User: The target is a DUF600 family protein from Sphingorhabdus.

Target sequence: MATEEMGKLLNQIGQLVAKTLGKVPDDVFVFIQAADQMSGGAIFENLPEQVIYHDFGHDVHDTILELWDAAPADKKWSMLLYDIKDGRFDVEFIYTDDLEDEWDSLDYRQDALRARYGDKPVIYPPMYDGDWHEITENDLSGDANPAT

Starting minibinder: MNEYVSEDGTYTAQVVRDGDEILLRVTDEDGETLYERPLSVPDDFDPDDPDLPLRFQIEEVDGELQVEVFYVRR

In silico complex, binder last:
Amino acid sequence: MATEEMGKLLNQIGQLVAKTLGKVPDDVFVFIQAADQMSGGAIFENLPEQVIYHDFGHDVHDTILELWDAAPADKKWSMLLYDIKDGRFDVEFIYTDDLEDEWDSLDYRQDALRARYGDKPVIYPPMYDGDWHEITENDLSGDANPAT
Amino acid sequence: MNEYVSEDGTYTAQVVRDGDEILLRVTDEDGETLYERPLSVPDDFDPDDPDLPLRFQIEEVDGELQVEVFYVRR
């Protein structure tokens, strides 16, 4: 259960996601990973034909660290599934004590994406086609194509 | 070190400054840049700091390169 302080930080995360996207988020999944002094994750924006990956802003990372610090010592979480839909957010904490020894956050993220969006393509930043001088600001990609 | 090498040694992630931007740069084994993307960092971020507050995990998933960025507070 979230405390009052954690509830404020969860609201703040939603506001900072809006800032990151430059719009009021709707139908957005935020995958969050945290540990002592560490924050990671991504924003997934669901569109009719594709899901768009966005990096966190540093202010999102800072707020996640505050949220993690606010959790009770015996109820620390490792991952947080944060959904924004219809003007509301919903959260599911994945607690560290419930995880298997060899867990992998990428497995959890991919399972969460599949559960929400099925086989809908997820679009990551565009990859340079070997010429970095012509990239656009927001078209950077993690999509390597070594076979071509 | 300011570099992270993927588990199989194929890719290297590093943080570089390009004018007013801080970029994640990923290179292959030959040192050729595969891509760069902007990172949002604090105003006082120094990419030349030997103790960067960033960590990376590089994975290939379904033929796509996934580079995860973690912020590590000191």
């Amino acid at each position: 259960m979230a405390t009052e302080e954690m509830g404020k930080l969860l609201n703040q995360i939603g506001q900072l996601v809006a800032k990151t996207l430059g719009k009021v988020p709707d139908d957005v999944f935020v995958f969050i990973q945290a540990a002592d002094q560490m924050s990671g994750g991504a924003i997934f924006e669901n569109l009719p034909e594709q899901v768009i990956y966005h990096d966190f802003g540093h202010d999102v990372h800072d707020t996640i660290l505050e949220l993690w610090d606010a959790a009770p010592a015996d109820k620390k979480w490792s991952m947080l599934l944060y959904d924004i839909k219809d003007g509301r957010f919903d959260v599911e904490f994945i607690y560290t004590d419930d995880l298997e020894d060899e867990w992998d956050s990428l497995d959890y993220r991919q399972d969460a994406l599949r559960a929400r969006y099925g086989d809908k393509p997820v679009i990551y930043p565009p990859m340079y086609d070997g010429d970095w001088h012509e990239i656009t600001e927001n078209d950077l990609s993690g999509d390597a194509n070594p076979a071509t | 070190m300011n570099e992270y090498v993927s588990e199989d040694g194929t890719y290297t992630a590093q943080v570089v400054r390009d004018g007013d931007e801080i970029l994640l740069r990923v290179t292959d084994e030959d040192g050729e840049t595969l891509y760069e993307r902007p990172l949002s960092v604090p105003d006082d971020f120094d990419p030349d700091d030997p103790d960067l507050p960033l960590r990376f995990q590089i994975e290939e998933v379904d033929g796509e390169l996934q580079v995860e960025v973690f912020y590590v507070r000191r």

Model: Every structure and binding outcome here is a computed prediction, and none is measured.

User: The first variant has L to F at position 34 and F to E at position 70. The binder's L34 grazes the target's M127, and F70 rests against the target's Q33, M38, S39 and G40. Do these edits make it a weaker binder?

Model: Yes, far weaker by prediction, so the starting design remains the incumbent. No reliable bound arrangement emerges. Putting a charge where an aromatic ring covers the target's strand is probably costly, though either edit could be responsible.

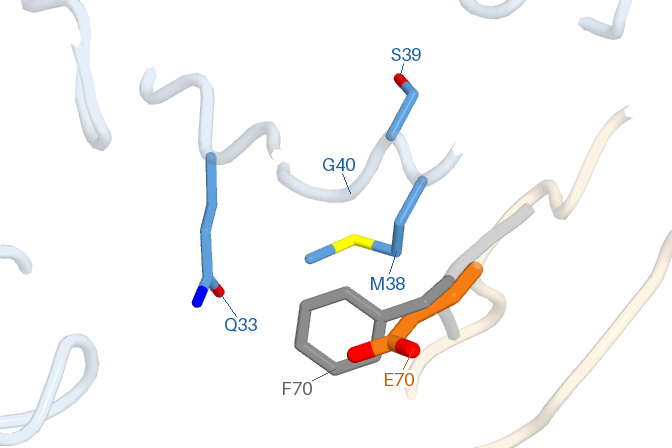
F to E at binder position 70 beside target Q33, M38, S39 and G40, with the old side chain gray, the new one orange and target residues blue. Here and below, any dashes link polar atoms that lie close in one sampled model; the text counts only contacts that most of the models share.

User: Weaker or stronger: the binder with E to A at position 64, where the glutamate has no lasting contact with the target?

Model: Neither; predicted binding is about the same, and the edit is dropped. The binder repositions, and A64 forms a backbone hydrogen bond with the target's I135. The glutamate apparently contributes little.

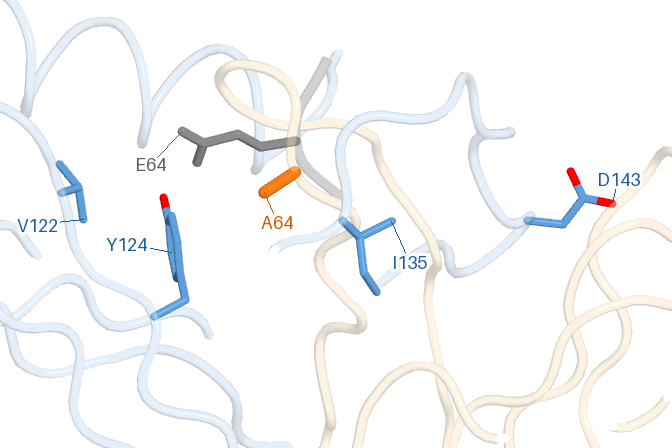
E to A at position 64, with target V122, Y124, I135 and D143.

User: Take Y to E at position 35 with E to Q at position 64. Y35 only brushes the target's M127, and E64 has no steady partner. Rate the pair as positive, negative or null for affinity.

Model: Positive, the predictions say, and this becomes the incumbent. The binder sits differently, with E35 skimming the target's P125 and P126 and Q64 lying against its Y124. A neutral amide may suit that aromatic neighbor better than a charge, but the two edits' shares cannot be separated.

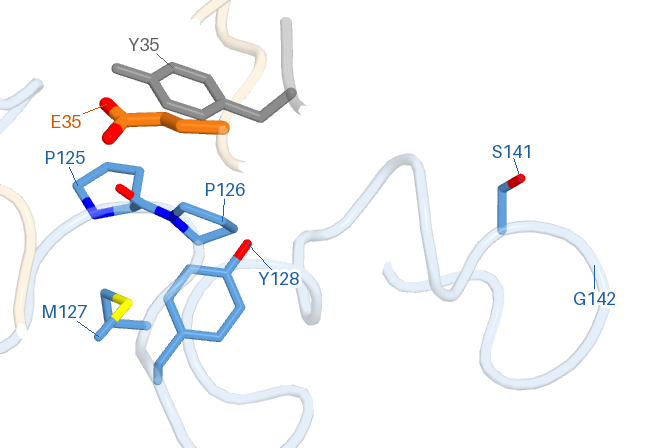
Y to E at position 35, with target P125, P126, M127, Y128, S141 and G142.

User: L to F at position 39, a loop residue just reaching the target's D55: good idea or bad idea for binding?

Model: Bad idea; modelled binding drops, and L39 stays. F39 presses against D55, while the binder's E59 comes close to the target's like-charged D107. A hydrophobic ring is a poor partner for a carboxylate, and the nearby acids may add repulsion.

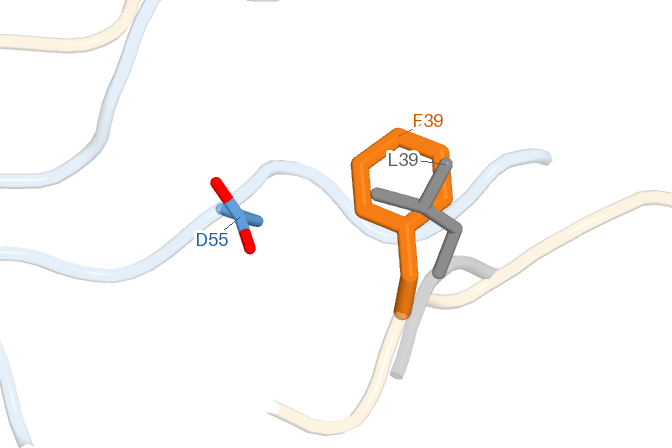
L to F at position 39, with target D55.

User: Next come S to A at position 40 and F to H at position 70. S40 touches the target's G57 and hydrogen-bonds to its H58 backbone, while F70 covers Q33 and M38 through G40. Determine whether binding rises.

Model: No, it is predicted to fall, so neither is kept. A40 lacks the hydroxyl for that bond and only skims the target's F56 through H58. H70 hydrogen-bonds to Q33 and still meets M38 and G40, but the binder's Q64 and Q66 stop resting on the target's Y124. The lost serine bond and the more polar ring are both plausible causes.

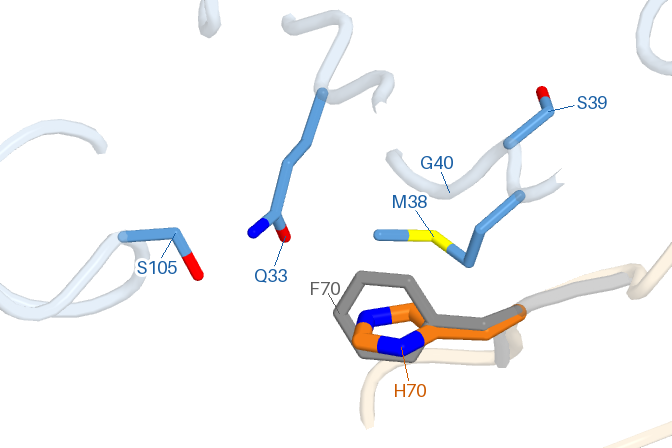
F to H at position 70, with target Q33, M38, S39, G40 and S105.

User: Q66 lies against the target's Y124 and hydrogen-bonds to it; V69 lightly touches the target's S39 through G41, D55 and H61. Do Q to E at position 66 and V to Y at position 69 weaken binding?

Model: Yes, the computed binding is weaker, and the incumbent stands. E66 keeps the Y124 contacts and adds a salt bridge to the target's R109, which the binder's E68 now also touches. Y69 meets D55 and H61 and hydrogen-bonds to the target's F56 backbone. These apparent gains do not explain the decline.

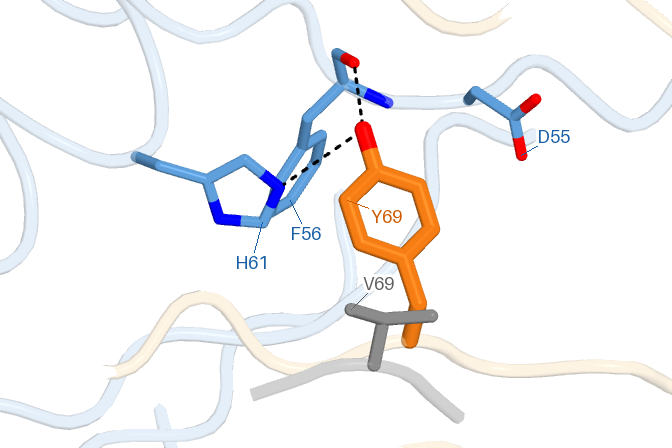
V to Y at position 69, with target D55, F56 and H61.

User: Weaker or stronger with E to M at position 35 and F to L at position 70? E35 skims the target's P125 and P126, and F70 covers Q33 and M38 through G40.

Model: Neither, as modelled, so both are set aside. M35 brushes the target's P125 through Y128, and L70 retains only M38. The binder's R73 gains a salt bridge to the target's D62, while its R37 stops leaning on the target's D55. Hydrophobic contact with M38 may be enough at position 70, unless other changes mask a loss.

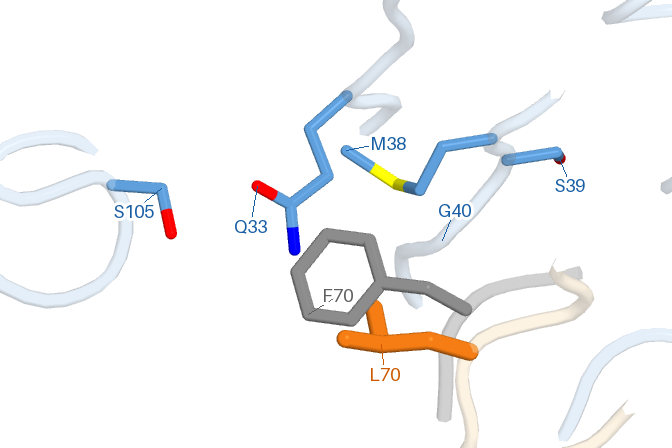
F to L at position 70, with target Q33, M38, S39, G40 and S105.

User: Rate Q to H at position 64 as positive, negative or null for affinity. The glutamine lies against the target's Y124.

Model: Negative, by prediction, so Q64 stays. H64 also meets Y124, and the binder's L34 settles onto the target's M127. The contacts offer no clear explanation, though a rigid ring may fit less well than a flexible amide.

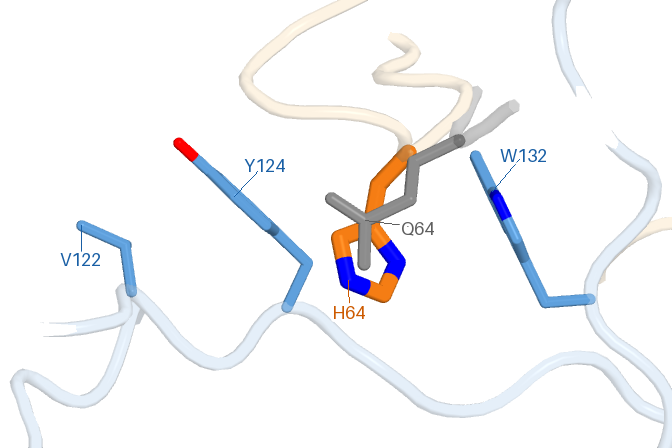
Q to H at position 64, with the old binder overlaid on the new pose and target V122, Y124 and W132 drawn.

User: E35 makes only glancing contact with the target's P125 and P126. Is E to W at position 35 a good or bad idea for binding?

Model: Bad idea; expected binding drops, and the edit is discarded. W35 lies against the target's M127 and Y128, and the binder's E59 moves away from the target's like-charged D104. Both look helpful, so the cause is unclear; the bulky ring may sit awkwardly against this loop.

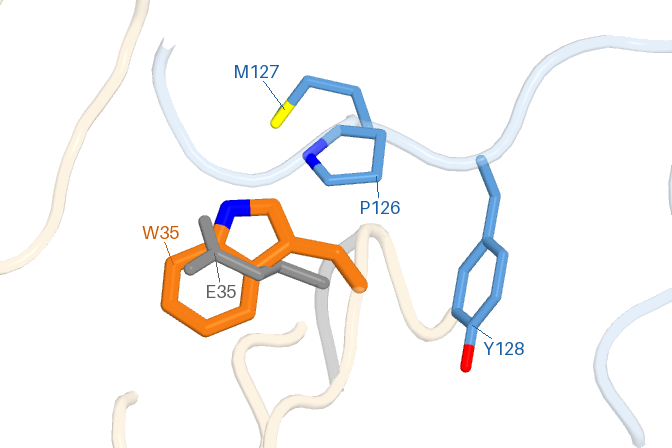
E to W at position 35, with the old binder overlaid on the new pose and target P126, M127 and Y128 drawn.

User: Determine whether binding rises after P to V at position 42, where the proline rests on the target's H58.

Model: No, it stays roughly flat in the prediction, and P42 remains. V42 has no steady contact, and the binder moves. Its L23 reaches the target's M127 and its E35 and R37 reach Y124, while R37 stops resting on D55 and P125, and S40 on G57. These exchanges may cancel.

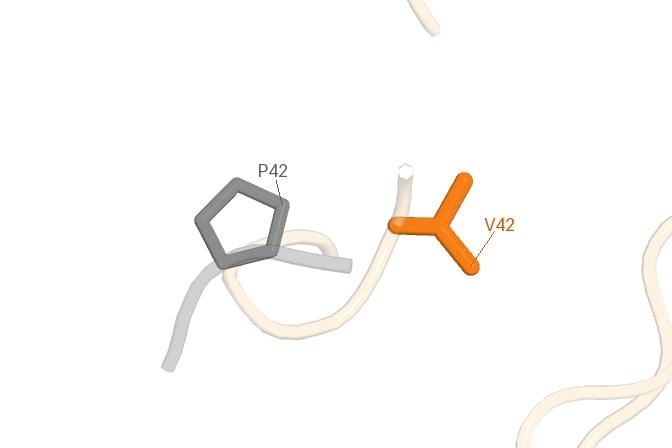
P to V at position 42, with the old binder overlaid on the new pose and no target residue near enough to draw.

User: E68 hydrogen-bonds to the target's S105, and V72 touches its M38. Do E to D at position 68 and V to I at position 72 make a weaker binder?

Model: No, a stronger one by prediction, and it becomes the incumbent. D68 forms a salt bridge with the target's R109, and I72 stays against M38. The binder's Q64 gains a hydrogen bond to the target's Y124 backbone, and its E59 leaves the like-charged D104. The shorter acid may align better with R109, and isoleucine may cover M38 more fully, but neither edit is tested alone.

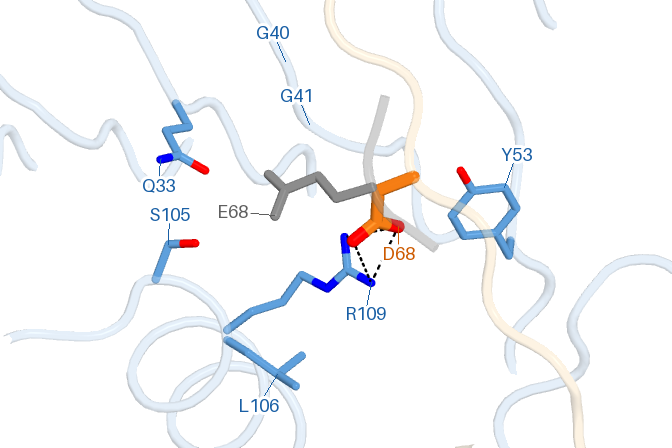
E to D at position 68, with target Q33, G40, G41, Y53, S105, L106 and R109.

User: E59 touches the target's L106. Q64 lies against the target's Y124 and hydrogen-bonds to the V122 and Y124 backbone. Weaker or stronger with E to Y at position 59 and Q to N at position 64?

Model: Weaker, the predictions say, so neither is kept. Y59 keeps L106 and hydrogen-bonds to the target's R109, while N64 touches Y124 without the backbone bonds. The binder shifts, losing its T33, L65 and Q66 contacts with the target's Y128, M127 and R109, respectively. Asparagine may be too short, and tyrosine may displace Q66 from R109.

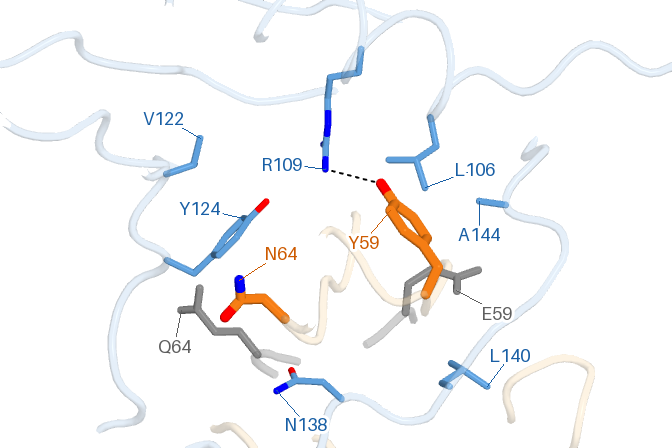
Q to N at position 64 and E to Y at position 59, with target L106, R109, V122, Y124, N138, L140 and A144.

User: Rate R to I at position 37 with D to E at position 68 for affinity. R37 leans on the target's P125 and D55, forming a salt bridge with D55; D68 pairs with the target's R109.

Model: Null, most likely, going by the prediction, so the incumbent holds. Both salt bridges go as the binder repositions. I37 meets the target's Y53 and Y124, and E68 hydrogen-bonds to its S105 and G41 backbone. The binder's E21 and P38 reach the target's M127, while its L34 loses a backbone bond to Y128. New packing may offset the lost polar contacts.

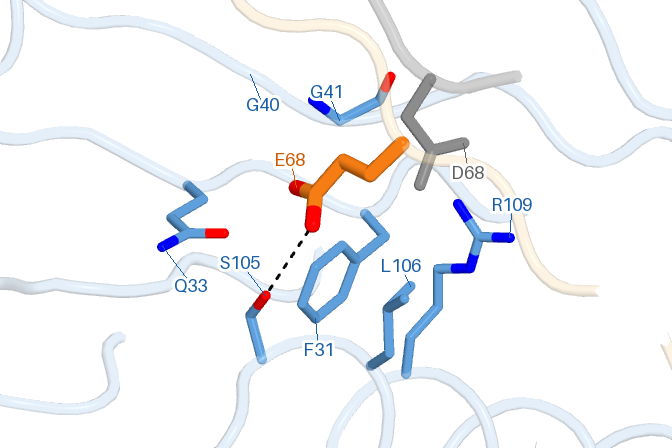
D to E at position 68, with target F31, Q33, G40, G41, S105, L106 and R109.

User: D to T at position 68 with Y to P at position 71: good idea or bad? D68 pairs with the target's R109. Y71 shares a backbone hydrogen bond with the target's S39 and rests on its H61 and L65.

Model: Bad idea; predicted binding drops sharply, and both are rejected. The complex has no dependable predicted arrangement. Proline lacks a backbone NH and distorts strands, so it probably disrupts pairing with S39, though threonine also removes the charge facing R109.

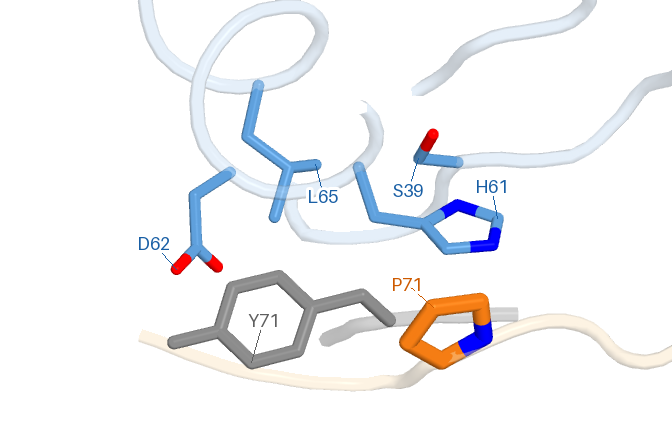
Y to P at position 71, with target S39, H61, D62 and L65.

User: Determine whether binding rises after M to P at position 1, which has no steady target contact.

Model: Yes, computed binding rises, making this the incumbent. P1 has no steady contact either, so the interface does not explain the gain.

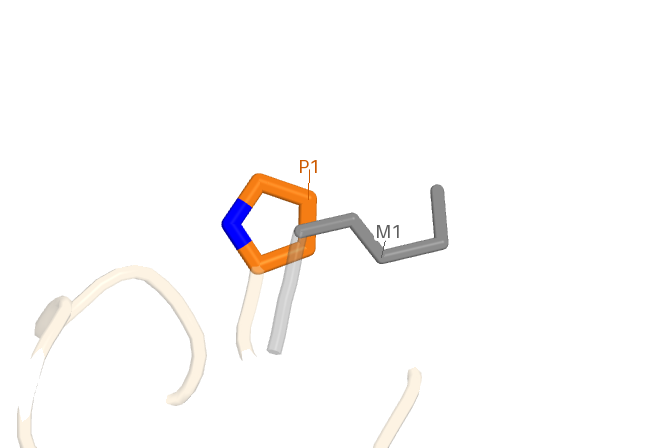
M to P at position 1, with no target residue near enough to draw.

User: Y4 also lacks a lasting target contact. Does Y to F at position 4 weaken binding?

Model: No, it is predicted to strengthen it, and the edit is kept. F4 likewise has no steady partner. An effect on the binder's own fold is possible, but the contacts give no reason.

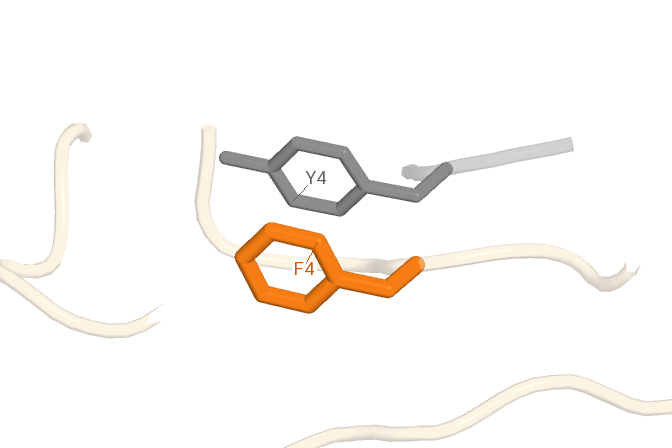
Y to F at position 4, with no target residue near enough to draw.

User: Which design is best overall?

Model: This last variant, carrying P1, F4, E35, Q64, D68 and I72. It is predicted to bind far better than the start, with a confidently modelled interface.

Final sequence: PNEFVSEDGTYTAQVVRDGDEILLRVTDEDGETLEERPLSVPDDFDPDDPDLPLRFQIEEVDGQLQVDVFYIRR

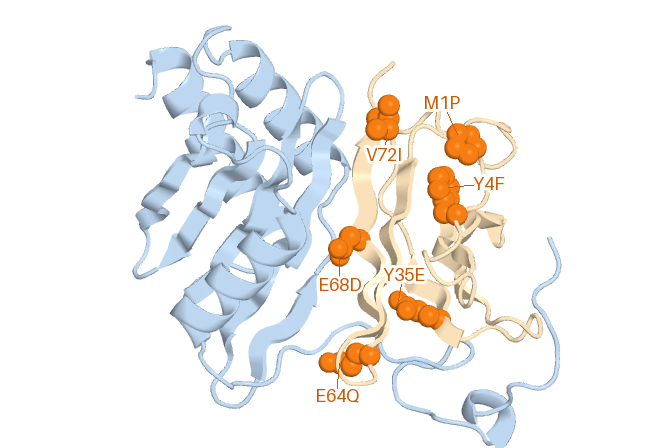
The whole final complex, with the target pale blue, the binder pale orange and side chains that differ from the start as orange spheres.

User: What does this target want from a binder?

Model: The predictions favor a strand that pairs with the target's backbone, through binder Y71 to S39 and R73 to Q37. Along it, they favor hydrophobic side chains at 70 and 72 against the target's M38, tyrosine at 71 against H58, H61 and L65, and arginine at 73 opposite D69. Glutamines at 64 and 66 engage the target's Y124, while Q66 and D68 meet its R109.

Beside that strand, binder L34 holds the target's M127 and Y128, S40 bonds to its H58 backbone, and R37 pairs with its D55. The salt bridges from 37 and 68 appear replaceable when other contacts compensate.

The predictions disfavor histidine at 64, tryptophan at 35 and phenylalanine at 39, each tested alone. Proline at 71, charged or polar residues at 70 and asparagine at 64 also look worth avoiding, though that evidence comes from paired edits.